Minibinder variants against the exodeoxyribonuclease 7 small subunit

The target is the bacterial exodeoxyribonuclease 7 small subunit.

Target sequence: MMATKINFEASLQKLEEAVEQLESGDLTLDQALKVFSAGVKQADTCRQSLRKVELQVEQLLQQEDGMLQREPFDG

Starting binder sequence: DEEEDRAHEASLIGLSPEEKFIKRAAFLNRKLARVFKKASKKLPDDDALREAVRKSTKILEKFYKVRDAAMN

Structure prediction before any mutation:
């Protein structure tokens, strides 16, 4: 859990850096494609990290109440 | 979200294909960053986590479609 949260925040920071680079208007098309692709990879890491946390919370809620169950994510 | 998407696309009218790609790329990455930053502030809210995963999945699908079209 702690390693997942640190990884999430690091990836989110890199995604924000990619946004700043793209918004600067200083990139060629080739550079923009590379920066965009790197940002999307970081966003996918963020998404996977959140999915792990959501599943862990779901498991804890089921065990704590014994009867409660949340719907799984569609994605 | 859909209103923002429509407004952004309208702001691209008249731009070159290269300019459109760069602005779309920036817009998509900013939306992703916003989704995750909002979710991180609402942790451990399970509904916010589910929404963030759903939204980011749809945005990533748009990225792959744009990339695939550009490569063909």
């Amino acid at each position: 859990m702690m390693a997942t949260k640190i990884n999430f925040e690091a990836s989110l920071q890199k995604l924000e850096e990619a946004v700043e680079q793209l918004e600067s208007g200083d990139l060629t098309l080739d550079q923009a494609l590379k920066v965009f692709s790197a940002g999307v990879k970081q966003a996918d890491t963020c998404r996977q990290s959140l999915r792990k946390v959501e599943l862990q919370v779901e498991q804890l809620l089921q065990q704590e109440d014994g009867m409660l169950q949340r719907e799984p994510f569609d994605g | 979200d859909e209103e923002e998407d429509r407004a952004h696309e309208a702001s691209l009218i008249g731009l070159s294909p290269e300019e459109k790609f760069i602005k779309r790329a920036a817009f998509l990455n900013r939306k992703l960053a916003r989704v995750f930053k909002k979710a991180s502030k609402k942790l451990p809210d399970d509904d916010a986590l589910r929404e963030a995963v759903r939204k980011s999945t749809k945005i990533l699908e748009k990225f792959y479609k744009v990339r695939d079209a550009a490569m063909n």

All structures and binding effects here come from computation rather than measurement.

The first variant, K37R+D46L, is predicted to strengthen binding greatly. On binder helix 3, D46 sits near the like charge of target E54, whereas L46 rests against target V57 and E58. On helix 2, R37 keeps the lysine's salt bridge to target E16. Trading repulsion for nonpolar contact is a plausible source of the gain, although the two replacements are not tested separately. This variant becomes the parent sequence, the design on which further replacements are made and judged.

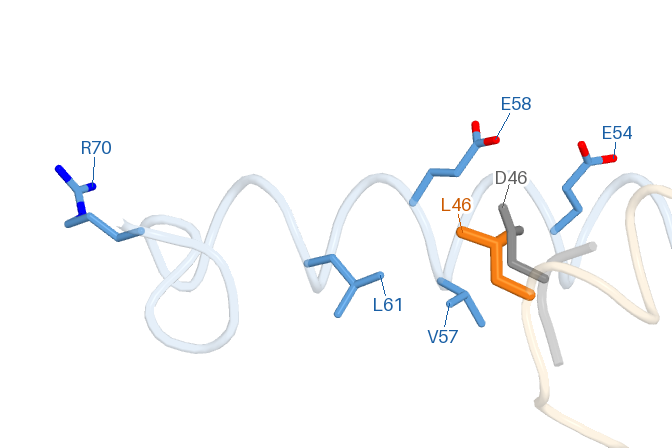
Binder D46L beside target E54, V57, E58 and L61, with the old side chain gray, the new one orange and target residues blue. The close-ups each come from a single predicted structure, whose polar contacts are dashed; some don't hold up in repeat predictions, and the text doesn't count them.

With R50K+S56Q, the binder is far less likely to bind, by the model. In the parent sequence, helix 3 uses R50 to form salt bridges with target E54 and E58, while S56 only grazes target R47. The variant cannot be placed reliably on the target, so its new contacts are unknown. Lysine may bridge the acids less well than arginine's broad charged group, or glutamine may fit poorly. The parent sequence stays.

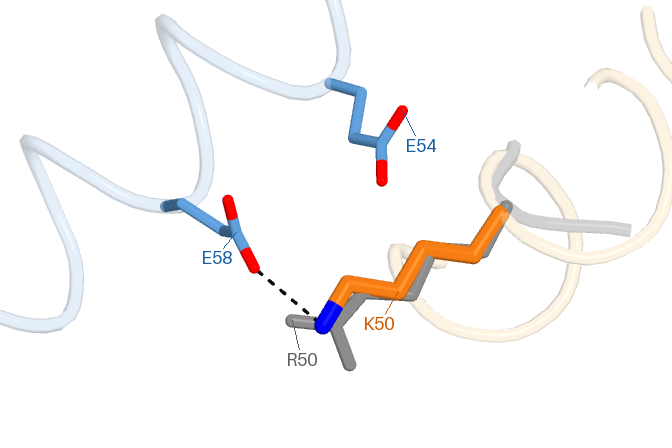
Binder R50K with target E54 and E58.

A33F+L43E makes the modelled interaction much weaker. The small A33 on binder helix 2 touches target L15; phenylalanine extends to target L12 and E16 as well, and the salt bridge from binder R37 to E16 disappears. In the binder loop, L43 brushes target K5 and L50, while E43 finds no lasting partner. The ring may crowd a closely fitted spot, though the new loop charge could share the blame. Neither replacement is kept.

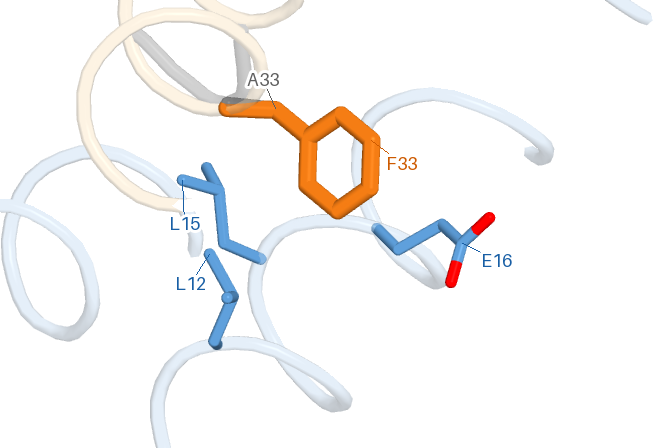
Binder A33F with target L12, L15 and E16.

Next, L32F+F36V is predicted to be harmless, with no clear gain. On binder helix 2, F36 lies among target F8, L12, L15, A43, C46, R47 and L50, and valine reaches only F8, L12 and C46. One turn away, binder F32 keeps the leucine's contact with target A43 and adds L15 and C46. The new ring may therefore fill some of the space the old one leaves. The parent sequence is unchanged.

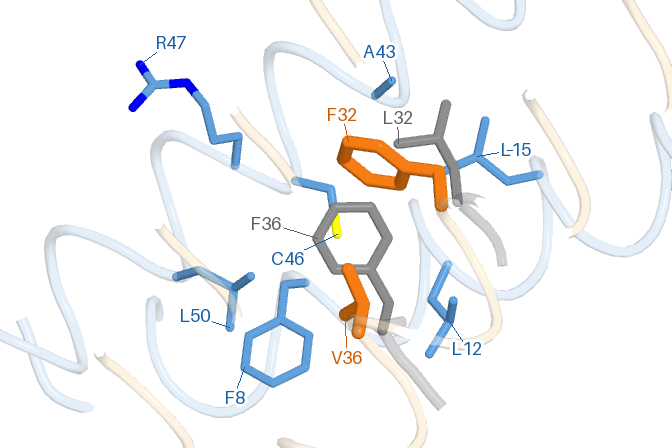
Binder L32F+F36V among target F8, L12, L15, A43, C46, R47 and L50.

For N29L+V53I, the modelled interaction gets stronger. The polar N29 of binder helix 2 lies against target L15 and L22; leucine keeps L15 and reaches target F36, G39 and V40. On helix 3, I53 retains the valine's contacts with target L50 and R51 and adds E54. Leucine probably suits its nonpolar surroundings better than an amide that needs hydrogen-bond partners, but either replacement could contribute. Both enter the parent sequence.

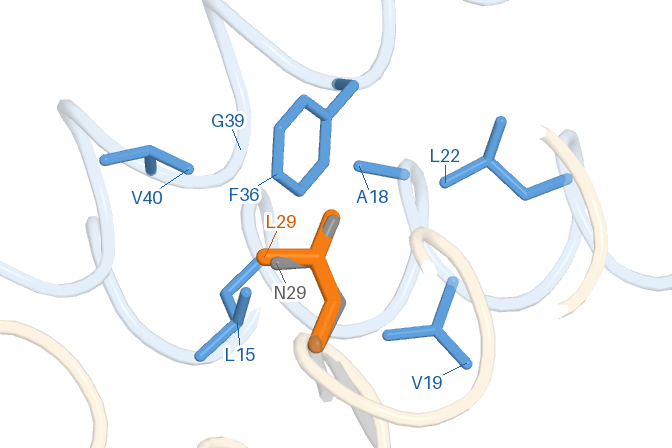
Binder N29L with target L15, L22, F36, G39 and V40.

A25I+L29W is predicted to weaken binding sharply. Binder position 25, on helix 2, touches target F36 as either alanine or isoleucine. Binder W29 spreads onto target A18, V19, L22 and V35 but gives up V40, and binder F21 loses its contact with target F36. A wider footprint need not mean a better fit: extra bulk at either position may hold the helix away from its preferred seat. The variant is set aside.

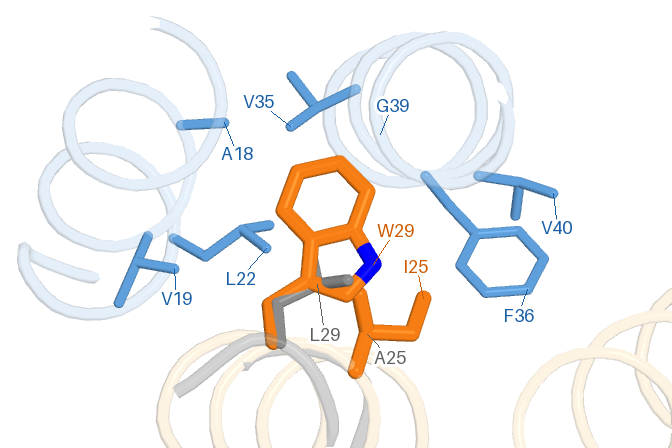
Binder A25I+L29W with target A18, V19, L22, V35, F36, G39 and V40.

R37H alone leaves predicted binding about the same. Binder R37 forms salt bridges with target E9 and E16 and leans on L12, while histidine makes just a hydrogen bond to E16. The hydrogen bond from binder T57 to target R47 also goes. These losses cost little, which suggests that the salt bridges at position 37 are dispensable, perhaps because water competes for such charges. The parent sequence keeps arginine.

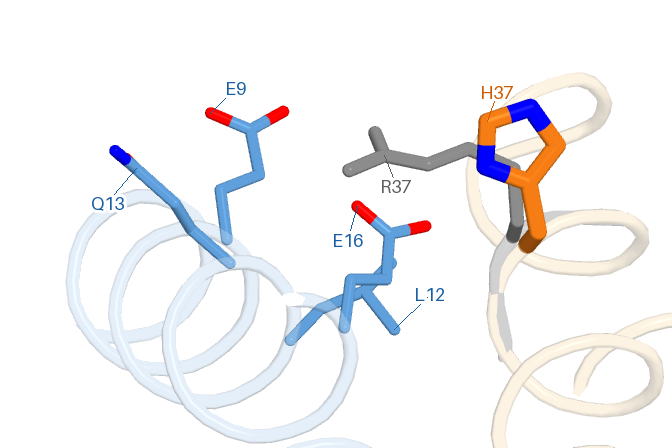
Binder R37H with target E9, L12, Q13 and E16.

The S56A+T57S variant is about as likely to bind as the parent sequence, by the model. On binder helix 3, S56 has only a marginal contact with target R47, and alanine has no persistent one. Serine at 57 preserves the threonine's hydrogen bond to R47, as both carry a hydroxyl. The hydroxyl at 56 and the methyl at 57 appear to add little. Neither replacement is carried forward.

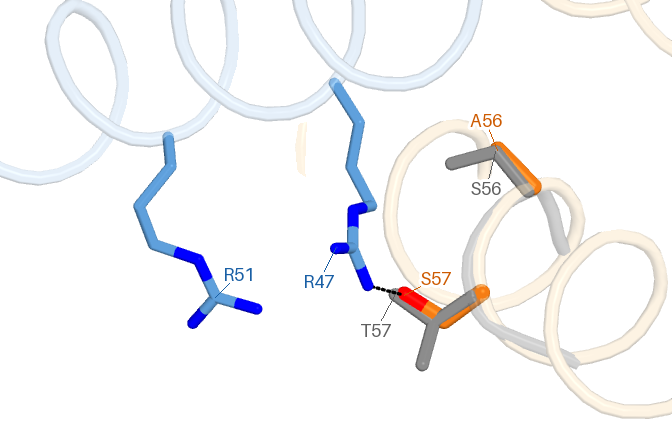
Binder S56A+T57S near target R47 and R51.

E18A+T57S has no appreciable effect on the modelled interaction. Early in binder helix 2, alanine touches target L29 just as E18 does, so the acid group seems unnecessary beside this nonpolar residue. Binder S57 again holds the hydrogen bond to target R47. The parent sequence remains as it is.

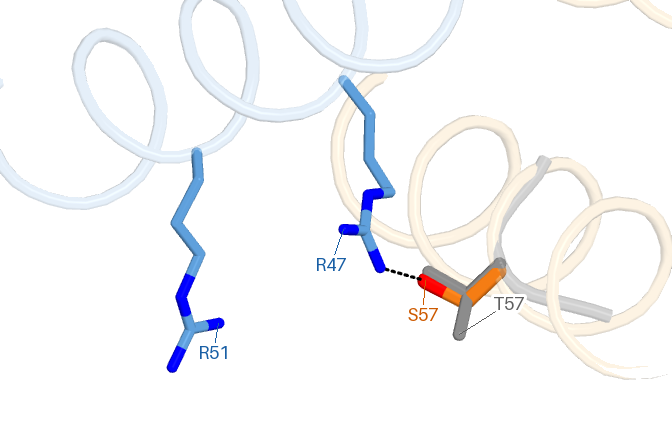
Binder T57S near target R47 and R51.

The pair R30F+F36V is predicted to be very harmful. On binder helix 2, F30 keeps the arginine's contact with target V19 but cannot form its salt bridge to E23. Binder V36 loses the ring's contacts with target L15, A43, R47 and L50, this time with no phenylalanine at binder position 32 to compensate. An underfilled hydrophobic patch and a missing charge pair may both matter, and the variant is dropped.

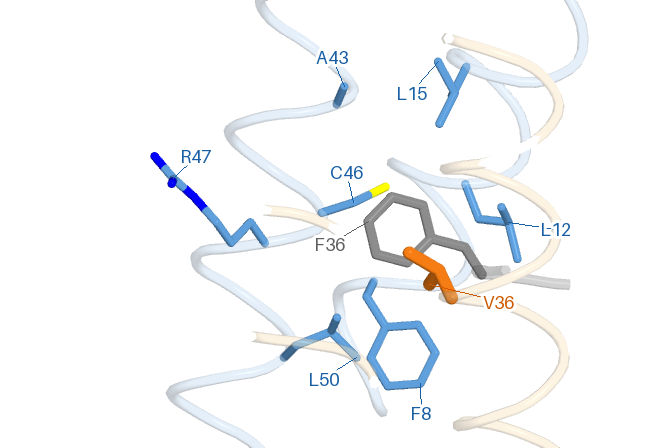
Binder F36V among target F8, L12, L15, A43, C46, R47 and L50.

With L29I+R37F, the modelled interaction gets weaker. Binder I29 still touches target L15, F36 and G39 but exchanges V40 for V19 and L22. Binder F37 loses the salt bridges to target E9 and E16 and only skims L12 and E16. Unlike histidine, phenylalanine offers these acids no hydrogen bond, which may explain the decline; so might isoleucine's branching close to the backbone. The parent sequence is retained.

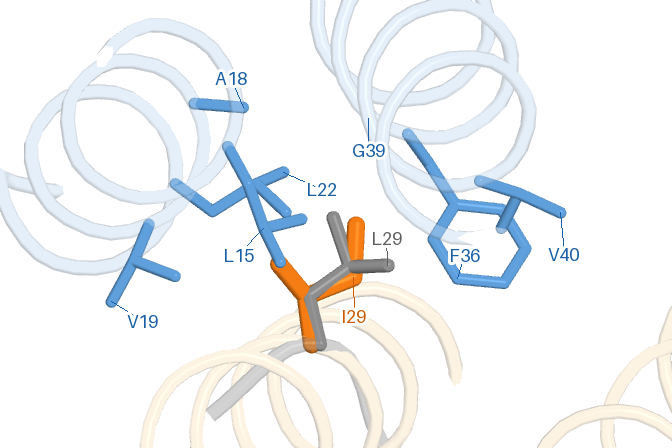
Binder L29I with target L15, V19, L22, F36, G39 and V40.

R30K+R37K is neutral in the prediction. Binder K30 reproduces the arginine's contact with target V19 and its salt bridge to E23. Binder K37 pairs with target E16 but no longer engages E9 or L12. Lysine seems adequate at both helix 2 positions, which also points to D46L as the likelier source of the first variant's gain. Both arginines stay in the parent sequence.

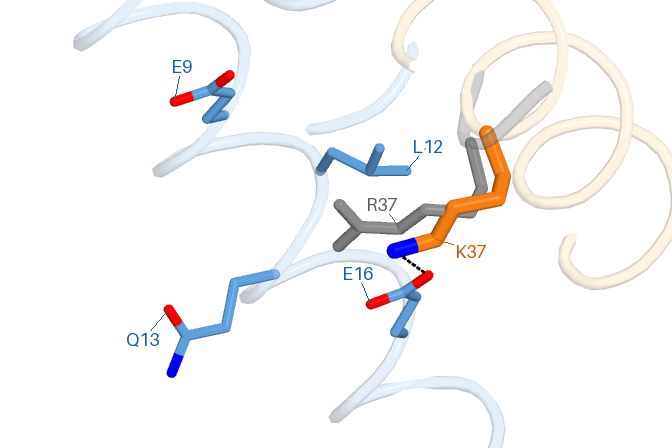
Binder R37K with target E9, L12, Q13 and E16.

A binder carrying A25E+A33L is less likely to bind, by the model. E25 still touches target F36, now bringing an acid next to that nonpolar ring, and L33 reaches beyond target L15 to L12 and E16. Binder F21 loses target F36, as it does in the variant containing A25I. Both helix 2 alanines may sit where there is little spare room, although neither is replaced on its own. The parent sequence keeps them.

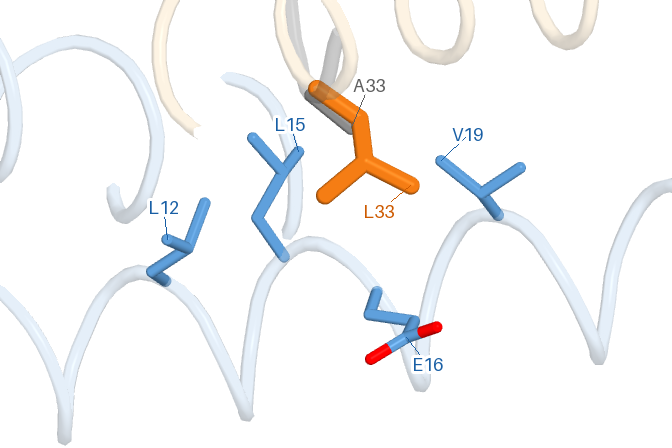
Binder A33L with target L12, L15, E16 and V19.

I22F+R37H is predicted to weaken binding. On binder helix 2, F22 adds target L29 to the isoleucine's contact with target A32, while binder A26 parts from target L22. H37 again trades the arginine's salt bridges for a hydrogen bond to target E16. Since R37H alone is neutral in this parent sequence, I22F is the probable cause, perhaps because the ring displaces the neighbouring turn of helix. The variant is not kept.

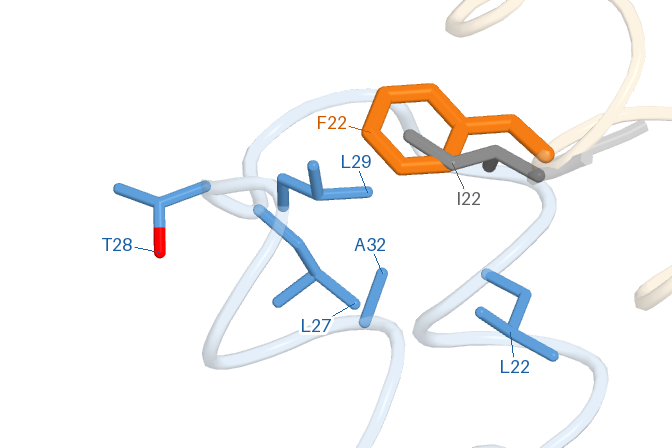
Binder I22F with target L22, L27, T28, L29 and A32.

Under F36N+A39L, the modelled interaction gets far weaker. Binder N36 retains only target F8, L12 and C46 from the ring's contacts and puts a polar amide among them. Further along helix 2, L39 settles against target L50, which alanine hardly reaches, and binder S40 loses target F8. The likeliest reading is that leucine at 39 cannot make up for the missing ring. The parent sequence stands.

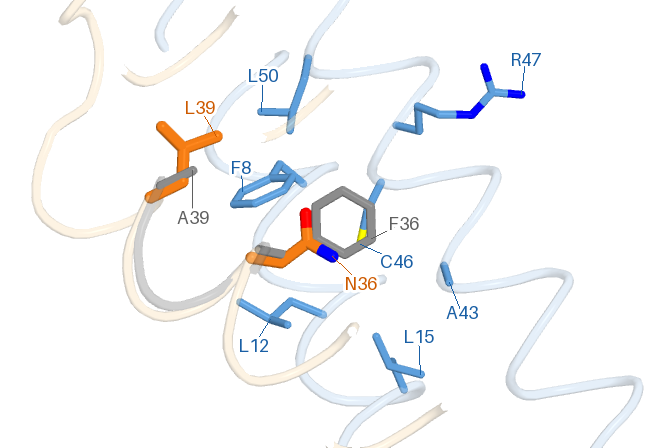
Binder F36N+A39L among target F8, L12, L15, A43, C46, R47 and L50.

The single replacement F63S is predicted to be helpful. Position 63, on binder helix 3, touches target F36 both before and after, and the new contacts arise around it. Binder Y64 gains a hydrogen bond to target D44, and binder V66 and R67 come to rest on target F36. The smaller side chain may let the end of the helix approach the target more closely. S63 joins the parent sequence.

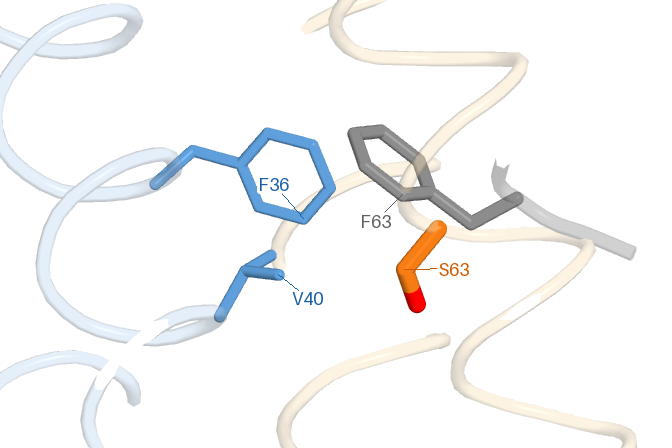
Binder F63S with target F36 and V40.

L46K+I53L leaves the modelled interaction essentially unchanged. On binder helix 3, K46 exchanges the leucine's packing against target V57 and E58 for a salt bridge to E58. L53 keeps the isoleucine's contacts with target L50, R51 and E54 and adds R47. Both leucine and lysine at 46 avoid the repulsion of the original aspartate, which may be what matters most there. The parent sequence is not updated.

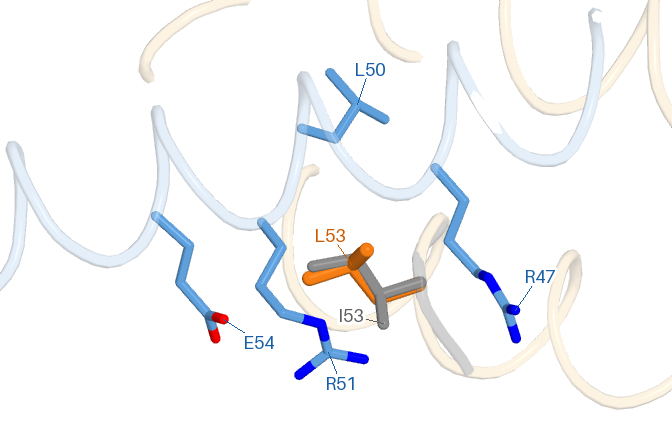
Binder I53L with target R47, L50, R51 and E54.

The best design overall is the starting binder with N29L+K37R+D46L+V53I+F63S. By the model, it is far more likely to bind than the start, and its interface is predicted with confidence.

Final binder sequence: DEEEDRAHEASLIGLSPEEKFIKRAAFLLRKLARVFRKASKKLPDLDALREAIRKSTKILEKSYKVRDAAMN

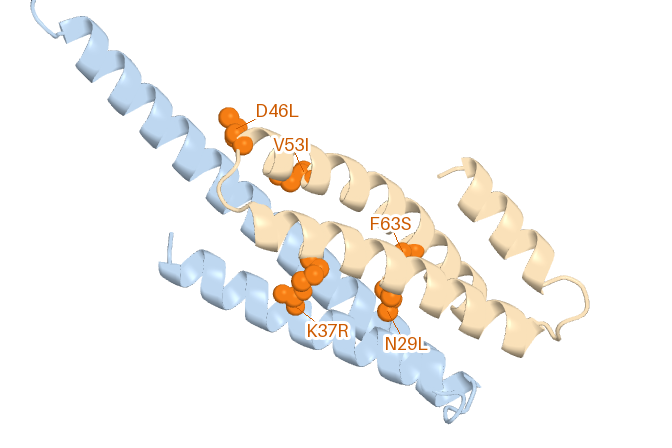
The whole final complex, with the target pale blue, the binder pale orange and side chains that differ from the start as orange spheres.

Against this target, the predictions favor a closely fitted hydrophobic face on binder helix 2. Binder F36 covers the patch around target F8, L12, A43 and L50, binder L29 lies among target L15, L22, F36 and V40, and binder F21 and I22 meet the region around target A32. Shrinking binder F36 is tolerated only in the variant that also places a ring at 32. Beside this face, arginine or lysine at binder 30 pairs with target E23, and arginine, lysine or histidine at binder 37 serves target E16.

On helix 3, the predictions favor leucine or lysine at 46 and arginine at 50, facing the acidic stretch at target E54 and E58. Isoleucine or leucine suits binder 53, and threonine or serine at 57 can hydrogen-bond to target R47. Serine is preferred to phenylalanine at binder 63, where it accompanies added contacts from Y64, V66 and R67.

The features to avoid, inferred mostly from paired replacements, are an acid at binder 46, a polar residue at 36, phenylalanine in place of the basic residues at 30 and 37, and added bulk at 22, 25, 29 or 33. Predicted binding is best with large nonpolar side chains where the target seems to have room, small ones where the helices run close, and no like charges facing each other.